Side-chain substitutions in a minibinder against a DUF3106 protein

The starting design was a helical minibinder of 87 residues, which sat with its second, third and fourth helices against a largely helical surface of the target, a DUF3106 domain-containing protein from Flaviaesturariibacter. Every structure and binding effect described here was predicted by computation rather than measured.

Target sequence: MTPDQMRTRLAELQEEWKKYEYLVKARFPTDAEWKAFQQANREQLERARQLKEELIRLRWSLLSEDEKQKARDINRMMRDDSEGPKP

Starting design: QSLKLSKEGIDEFRELLKKNGFSEKEQEKLVNFFAKAVKKGEGEDYIAGLAEVISAGPEKSEDPNAERMSFDEIKKSLEEILKILLQ

Modelled complex:
């Protein structure tokens, strides 16, 4: 897949994701209401999850090598206790 | 030469991280990392990488209702935060 094809696919997925934004931003005061909402919207919430994962993968593929390396450095810092040196 | 970053910009960055589900410890790590990069004049170089990390979310996110900003929304917020940090 070419970078131009990836940008086109990204734009298509972003438009679809807008349809699910209200579902992923919904908030509920009780667990019972949240559970009922999840059951009533299970298929749409699953589609939104899959869309987000694909958007993340496409966005990663479109990052420059320098941008990817910087993201890797950040992730490594978050996972490592580099401020606590060990002999 | 001592470069001081605005408290307002630091607070805005913490709020962005909190909104996207990062713990207080994760917030401190990311704030320290970004502040150090900005003091070196490298703040813009990390914006896309930070946007990728933040959009992917914390590794152990347990809140399905956590607000999930898109990569583009986060990148835009980071660009504004960088301006505030340097004012």
């Amino acid at each position: 897949m070419t970078p131009d094809q990836m940008r086109t696919r990204l734009a298509e997925l972003q438009e679809e994701w807008k349809k699910y934004e209200y579902l992923v931003k919904a908030r509920f005061p009780t667990d019972a209401e949240w559970k009922a909402f999840q059951q009533a919207n299970r298929e749409q919430l699953e589609r939104a999850r899959q869309l987000k994962e694909e958007l993340i993968r496409l966005r990663w593929s479109l990052l420059s090598e320098d941008e990817k390396q910087k993201a890797r450095d950040i992730n490594r810092m978050m996972r490592d206790d580099s401020e606590g040196p060990k002999p | 030469q001592s470069l001081k970053l605005s408290k307002e910009g630091i607070d805005e960055f913490r709020e962005l991280l909190k909104k996207n589900g990062f713990s207080e410890k994760e917030q401190e790590k990311l704030v320290n990392f970004f502040a150090k990069a900005v003091k070196k004049g490298e703040g813009e170089d990390y914006i896309a990488g930070l946007a990728e990390v933040i959009s992917a979310g914390p590794e152990k996110s347990e809140d399905p209702n956590a607000e999930r900003m898109s990569f583009d929304e986060i990148k835009k917020s980071l660009e504004e935060i960088l301006k505030i940090l340097l004012q």

On binder helix 2, E26, K29, L30 and F33 covered a hydrophobic patch made of target I74, M77 and M78. On helix 3, Y46, L50 and V53 converged on target I74, while D45 met target K70, A48 met target E67, and E52 lay against target W60 and L63. Binder loop residues P64 and N65 rested on target W34. On helix 4, F71 leaned on target R59 and L63, and D72 made polar bonds to target Q14 and R59. Each round altered the best design so far, called the template, which at first was the starting design.

1. With S55→A in binder helix 3, the predicted association with the target seemed to hold. S55 had hydrogen-bonded to target K52 through its backbone, and alanine kept that bond, which suggested that the serine hydroxyl contributed little. The substitution brought no clear advantage and was not carried forward.

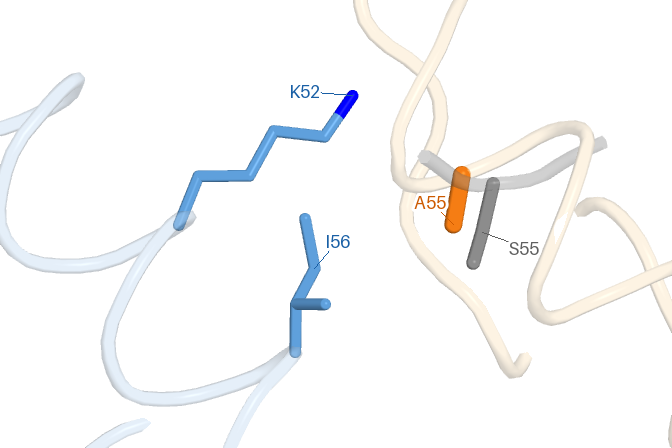
Binder S55→A, with the old side chain in gray, the new one in orange, and target K52 and I56 in blue. Here and below, any dashes link polar atoms that lie close in one sampled model; the text follows the consensus of the predictions, so the two can differ.

2. Relative to the template, E59→Q in a loop and E73→R in helix 4 were predicted to make a far poorer binder. Binder E59 had only grazed target R79, and binder E73 had sat close to the like charge of target E21. Arginine might in principle have relieved that repulsion, but the variant could not be placed reliably on the target. The old contacts did not explain the loss, and both substitutions were dropped.

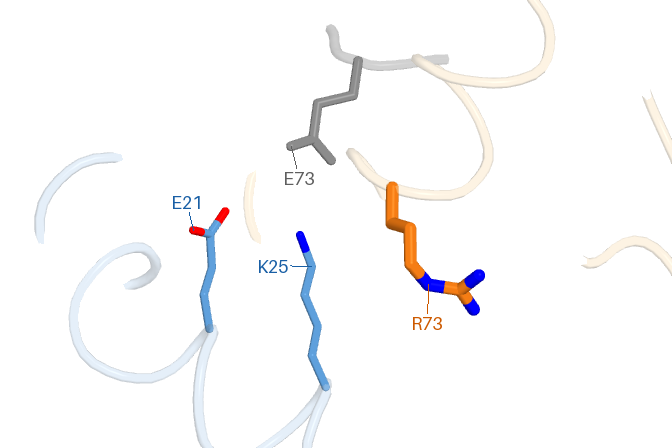
Binder E73→R, overlaid on the template's pose, with target E21 and K25.

3. The D72→Y variant, altered in helix 4, was expected to bind much more weakly than the template. The aspartate had formed a hydrogen bond to target Q14 and a salt bridge with target R59. Tyrosine, large and neutral, could not supply that charge pairing, a plausible reason why no dependable bound arrangement emerged. The template kept D72.

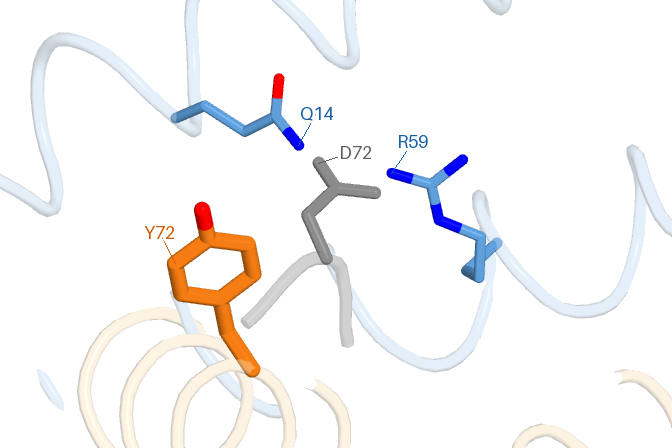
Binder D72→Y, overlaid on the template's pose, with target Q14 and R59.

4. Modeling suggested that, upon E26→R in helix 2 and E67→D in a loop, the binder lost much of its affinity. Binder E26 had lain against target M78, whereas binder E67 had only brushed target K25 and R27. One substitution reversed a charge beside the hydrophobic patch, and the other shortened an acid near two basic residues. Either could have mattered, but the variant's placement was too uncertain to tell, and neither was kept.

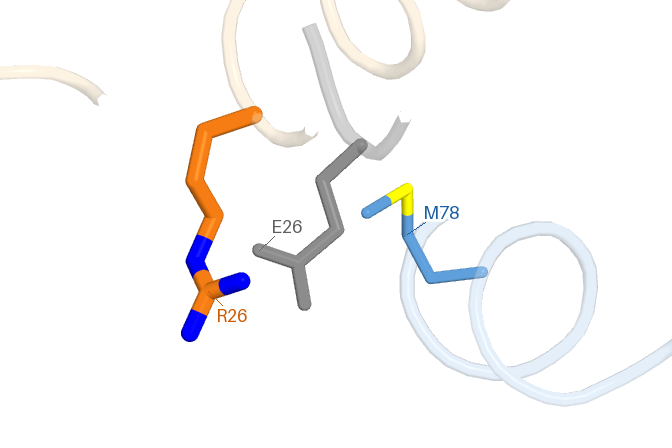
Binder E26→R, overlaid on the template's pose, with target M78.

5. Following D72→W, predicted binding was reduced. The indole made only glancing contact with target Q14 and L55, replacing the aspartate's hydrogen bond and salt bridge. Farther away, binder V53 left target A71, and binder S55 and M69 lost their backbone hydrogen bonds to target K52. Together with round 3, this suggested that the site preferred a small, charged partner to aromatic bulk. D72 stayed.

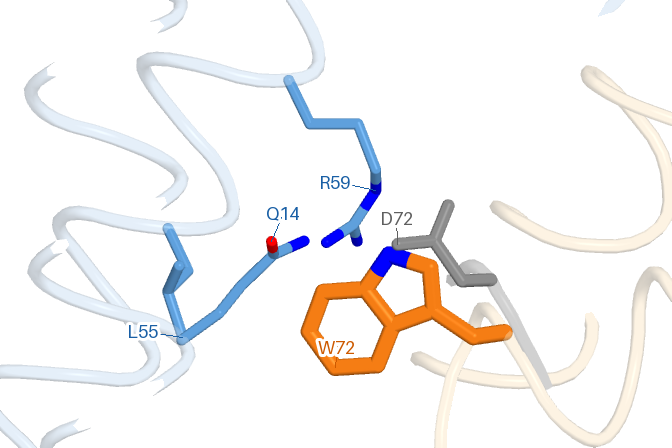
Binder D72→W with target Q14, L55 and R59.

6. The computed effect of S77→E, in binder helix 4, on binding was about neutral. Neither serine nor glutamate made lasting contact with the target, so the added charge probably lay too far from the interface to matter. The template was unchanged.

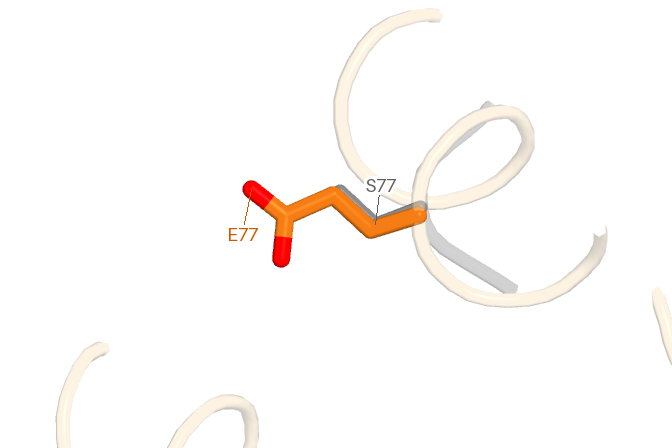
Binder S77→E, with no target residue near enough to be drawn.

7. With A48→S in helix 3 and E73→M in helix 4, the modelled association seemed to deteriorate sharply. The methyl group of binder A48 had rested against target E67, and serine made that spot more polar. Methionine removed the binder's negative charge near target E21, yet no trustworthy complex resulted. As in round 2, E73 had been replaced alongside another residue, so its share of the loss was unknown. The pair was discarded.

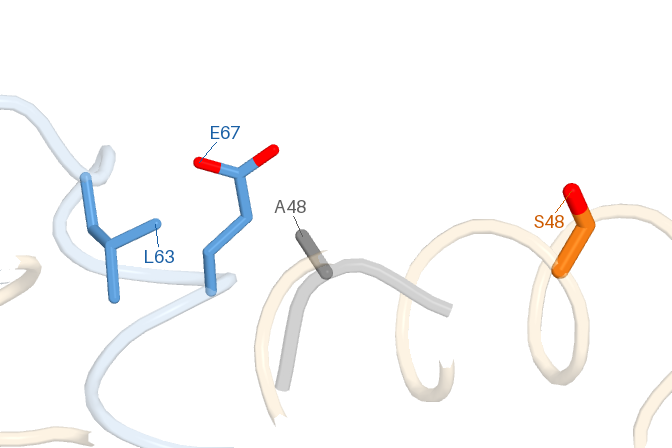
Binder A48→S, overlaid on the template's pose, with target L63 and E67.

8. Compared with the template, S55→Y in helix 3 and N65→Y in a loop gave a much poorer predicted binder. The backbone of S55 had bonded to target K52, and N65 had lain against target W34. Two large rings may have been too bulky for spots where small residues approached the target closely, although the variant had no well-defined position in which to check this. Neither tyrosine was retained.

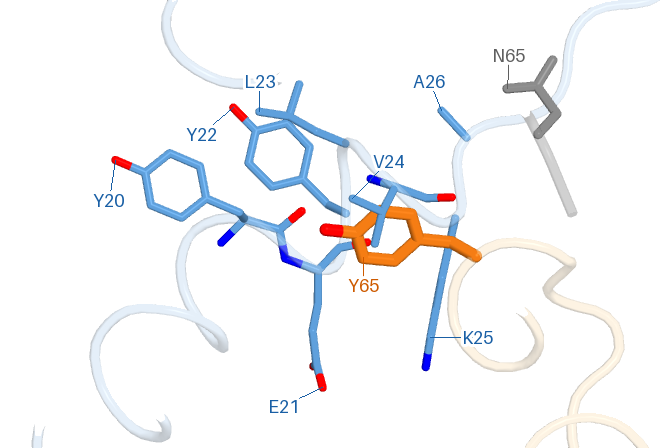
Binder N65→Y, overlaid on the template's pose, with the target stretch from Y20 to A26.

9. The K29→F variant, altered in helix 2, was expected to bind far more weakly than the template. The lysine had done two jobs, lying along target M77 and M78 and hydrogen-bonding to the backbone of M78. A phenyl ring can suit methionines, but it is rigid and has no donor for such a bond. This may explain why the variant found no convincing fit, and K29 remained.

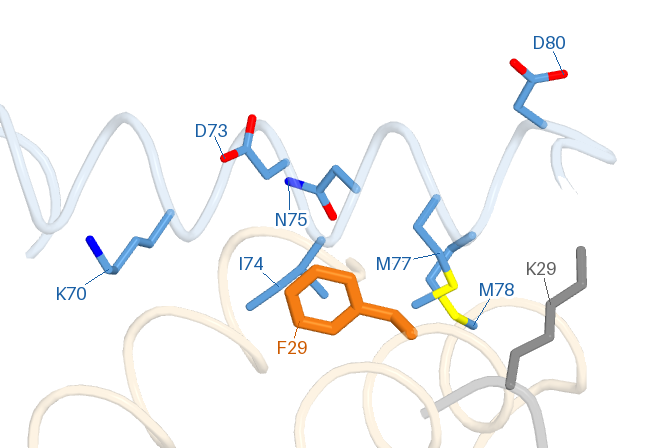
Binder K29→F, overlaid on the template's pose, with target residues including I74, M77 and M78.

10. Modeling suggested that, upon G49→W in helix 3, the binder lost affinity. Glycine had scarcely reached target E67, A71 and I74, whereas tryptophan pressed against target W60, L63, A71 and I74 and hydrogen-bonded to target N75. Other contacts shifted as well. Binder L30, F33 and E52 gained target M77, D73 and R59, respectively, but binder K29, A48 and E52 lost their packing against target M78, E67 and W60. The ring apparently made its own contacts at the expense of the surrounding fit, and it was not adopted.

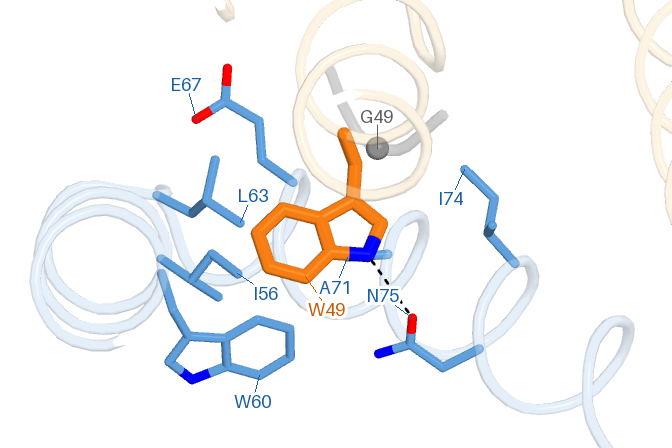
Binder G49→W with target residues including W60, L63, A71, I74 and N75.

11. Following L30→V in helix 2, predicted binding was essentially unaltered. Leucine had contacted target M78, while valine met both M77 and M78. Binder F22 also reached target M78, but binder M69 lost its backbone hydrogen bond to target K52. The methionine patch seemed to accept either aliphatic side chain, and the template kept leucine.

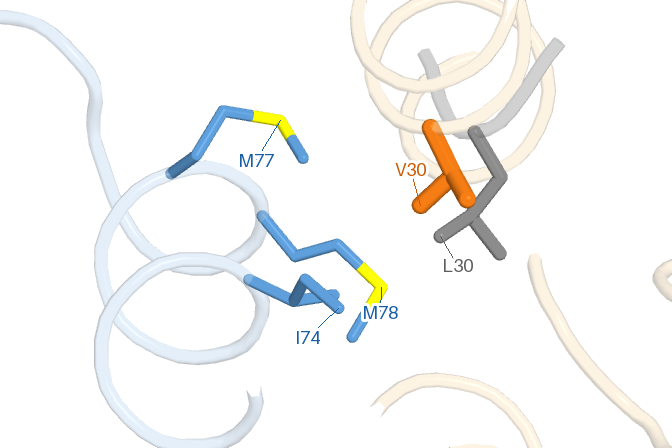
Binder L30→V with target I74, M77 and M78.

12. The computed effect of K29→R in helix 2 and S55→P in helix 3 on binding was strongly negative. Arginine kept the positive charge but changed the shape of the group that had bonded to the backbone of target M78. Proline, which lacks an amide hydrogen and can distort helices, entered where the binder's backbone had bonded to target K52. Either could have been responsible for the absence of a reliable binding mode, and both were set aside.

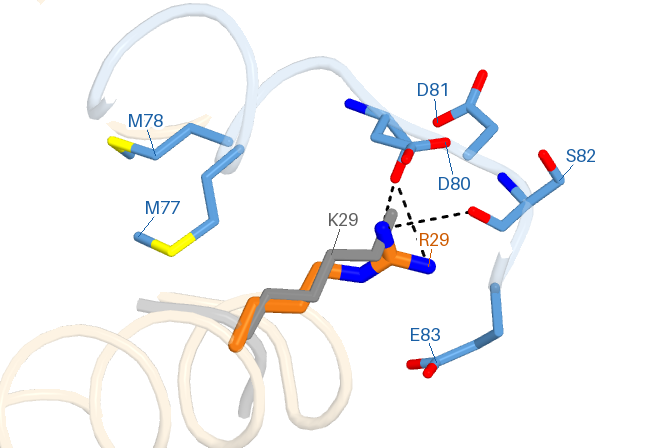
Binder K29→R with target residues including M77, M78, D80 and D81.

13. With F33→Y in helix 2, the predicted association seemed to stay about the same. Tyrosine preserved the ring's contacts with target I74 and M77 and added target P85. However, binder Y46 left target I74, binder S55 and M69 lost their backbone bonds to target K52, and binder R68 came near the like charge of that lysine. Gains and losses may have cancelled, and the template kept F33.

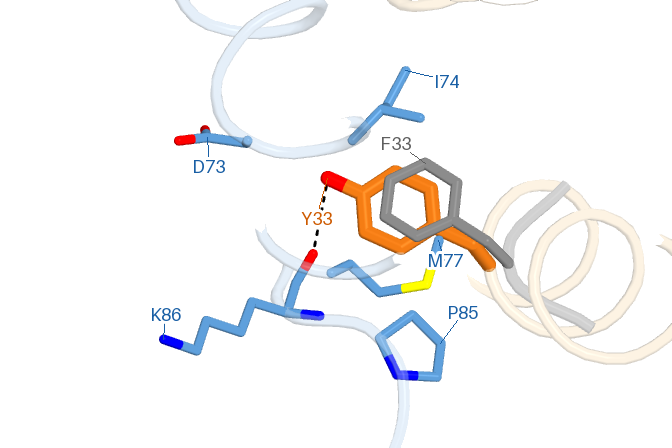
Binder F33→Y with target D73, I74, M77, P85 and K86.

14. Relative to the template, E26→Q in helix 2 and M69→Q in a loop were predicted to make a far poorer binder. E26 had contacted target M78, and the backbone of M69 had bonded to target K52. Glutamine could in principle have done both, so these contacts did not explain why the variant lacked a credible position on the target. Neither substitution went forward.

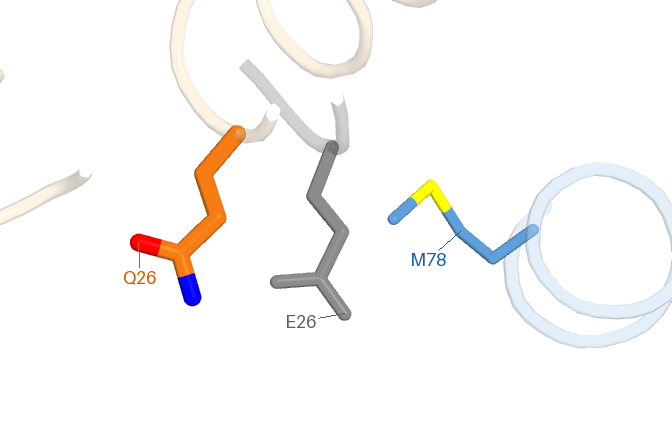
Binder E26→Q, overlaid on the template's pose, with target M78.

15. The E52→Y variant, altered in helix 3, was expected to bind more tightly than the template. Glutamate had placed a charged side chain against target W60 and L63. Tyrosine kept both contacts and extended to target I56 and R59, and its ring was probably a better match for this largely nonpolar surface. The gain came even though binder D45 left target K70 and binder D72 lost its hydrogen bond to target Q14. This variant became the template.

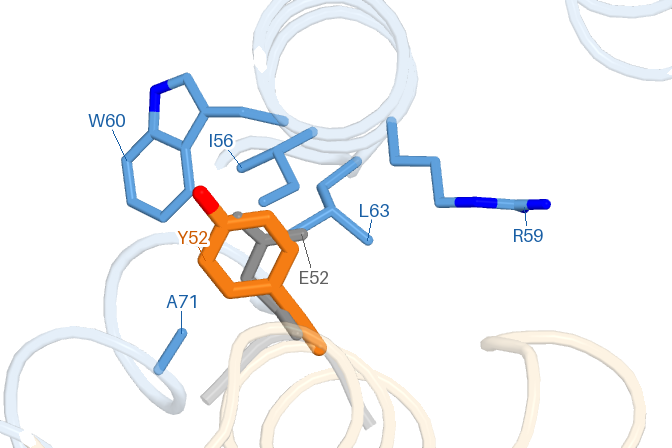
Binder E52→Y with target I56, R59, W60, L63 and A71.

16. Modeling suggested that, upon E26→L in helix 2 and G49→Y in helix 3, the binder lost a great deal of affinity. E26 had rested on target M78, and G49 had just skimmed target E67, A71 and I74. The variant's bound position was unresolved. Round 10 made crowding at position 49 a plausible cause, but every pair that replaced E26 had also fared badly, so the blame could not be assigned. The E52→Y template stood.

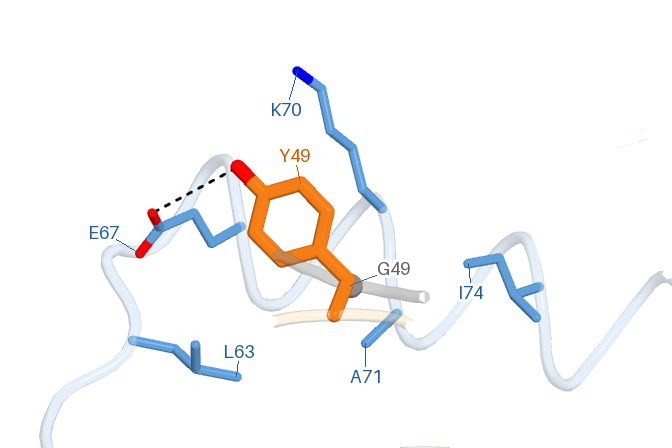
Binder G49→Y with target L63, E67, K70, A71 and I74.

17. Following L50→F in helix 3 and S70→T in a loop, predicted binding was enhanced. Phenylalanine lay against target I74, as leucine had, perhaps covering it more fully. Threonine lightly touched target W17, where serine had made no lasting contact, and binder D72 regained its hydrogen bond to target Q14. Neither substitution was tested alone, so the credit belonged to the pair, and both were carried forward.

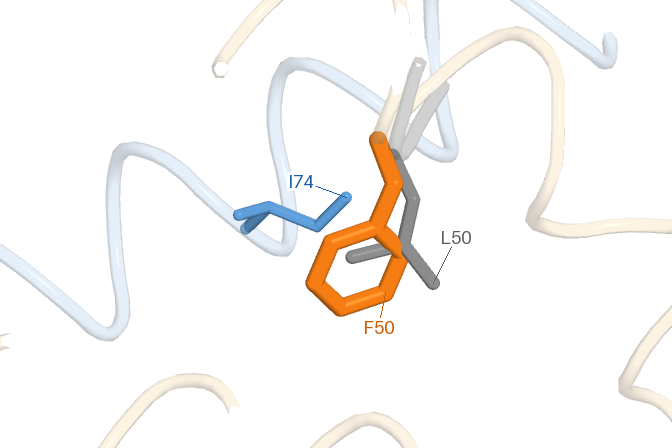
Binder L50→F with target I74.

The best design overall combined L50→F, E52→Y and S70→T. It was predicted to bind far better than the starting design, and its interface was modelled with confidence.

Final design: QSLKLSKEGIDEFRELLKKNGFSEKEQEKLVNFFAKAVKKGEGEDYIAGFAYVISAGPEKSEDPNAERMTFDEIKKSLEEILKILLQ

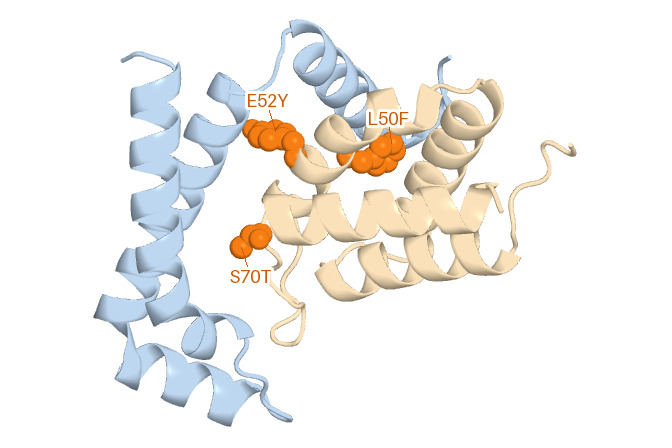
The whole final complex, with the target in pale blue, the binder in pale orange, and the side chains from L50→F, E52→Y and S70→T as orange spheres.

The predictions favored a binder that covered two nonpolar regions of the target. Around target I74, M77 and M78, this meant aromatic residues at binder positions 33, 46 and 50 and aliphatic ones at 30 and 53, although F50 was tested only alongside T70. Valine at 30 and tyrosine at 33 were tolerated without benefit. At target I56, W60 and L63, binder Y52 was the only substitution that improved predicted binding on its own, with binder F71 nearby against target R59 and L63.

The predictions also favored keeping two charged binder residues. K29 lay along the target's methionines, bonded to the backbone of M78 and, in the final design, formed a salt bridge with target D81, while D72 paired with target Q14 and R59. The changes to avoid were aromatic replacements at either position and a large ring in place of binder G49. Binder E26 and E73 called for caution on weaker evidence, since they were replaced only in pairs, all of which were predicted to bind far more weakly.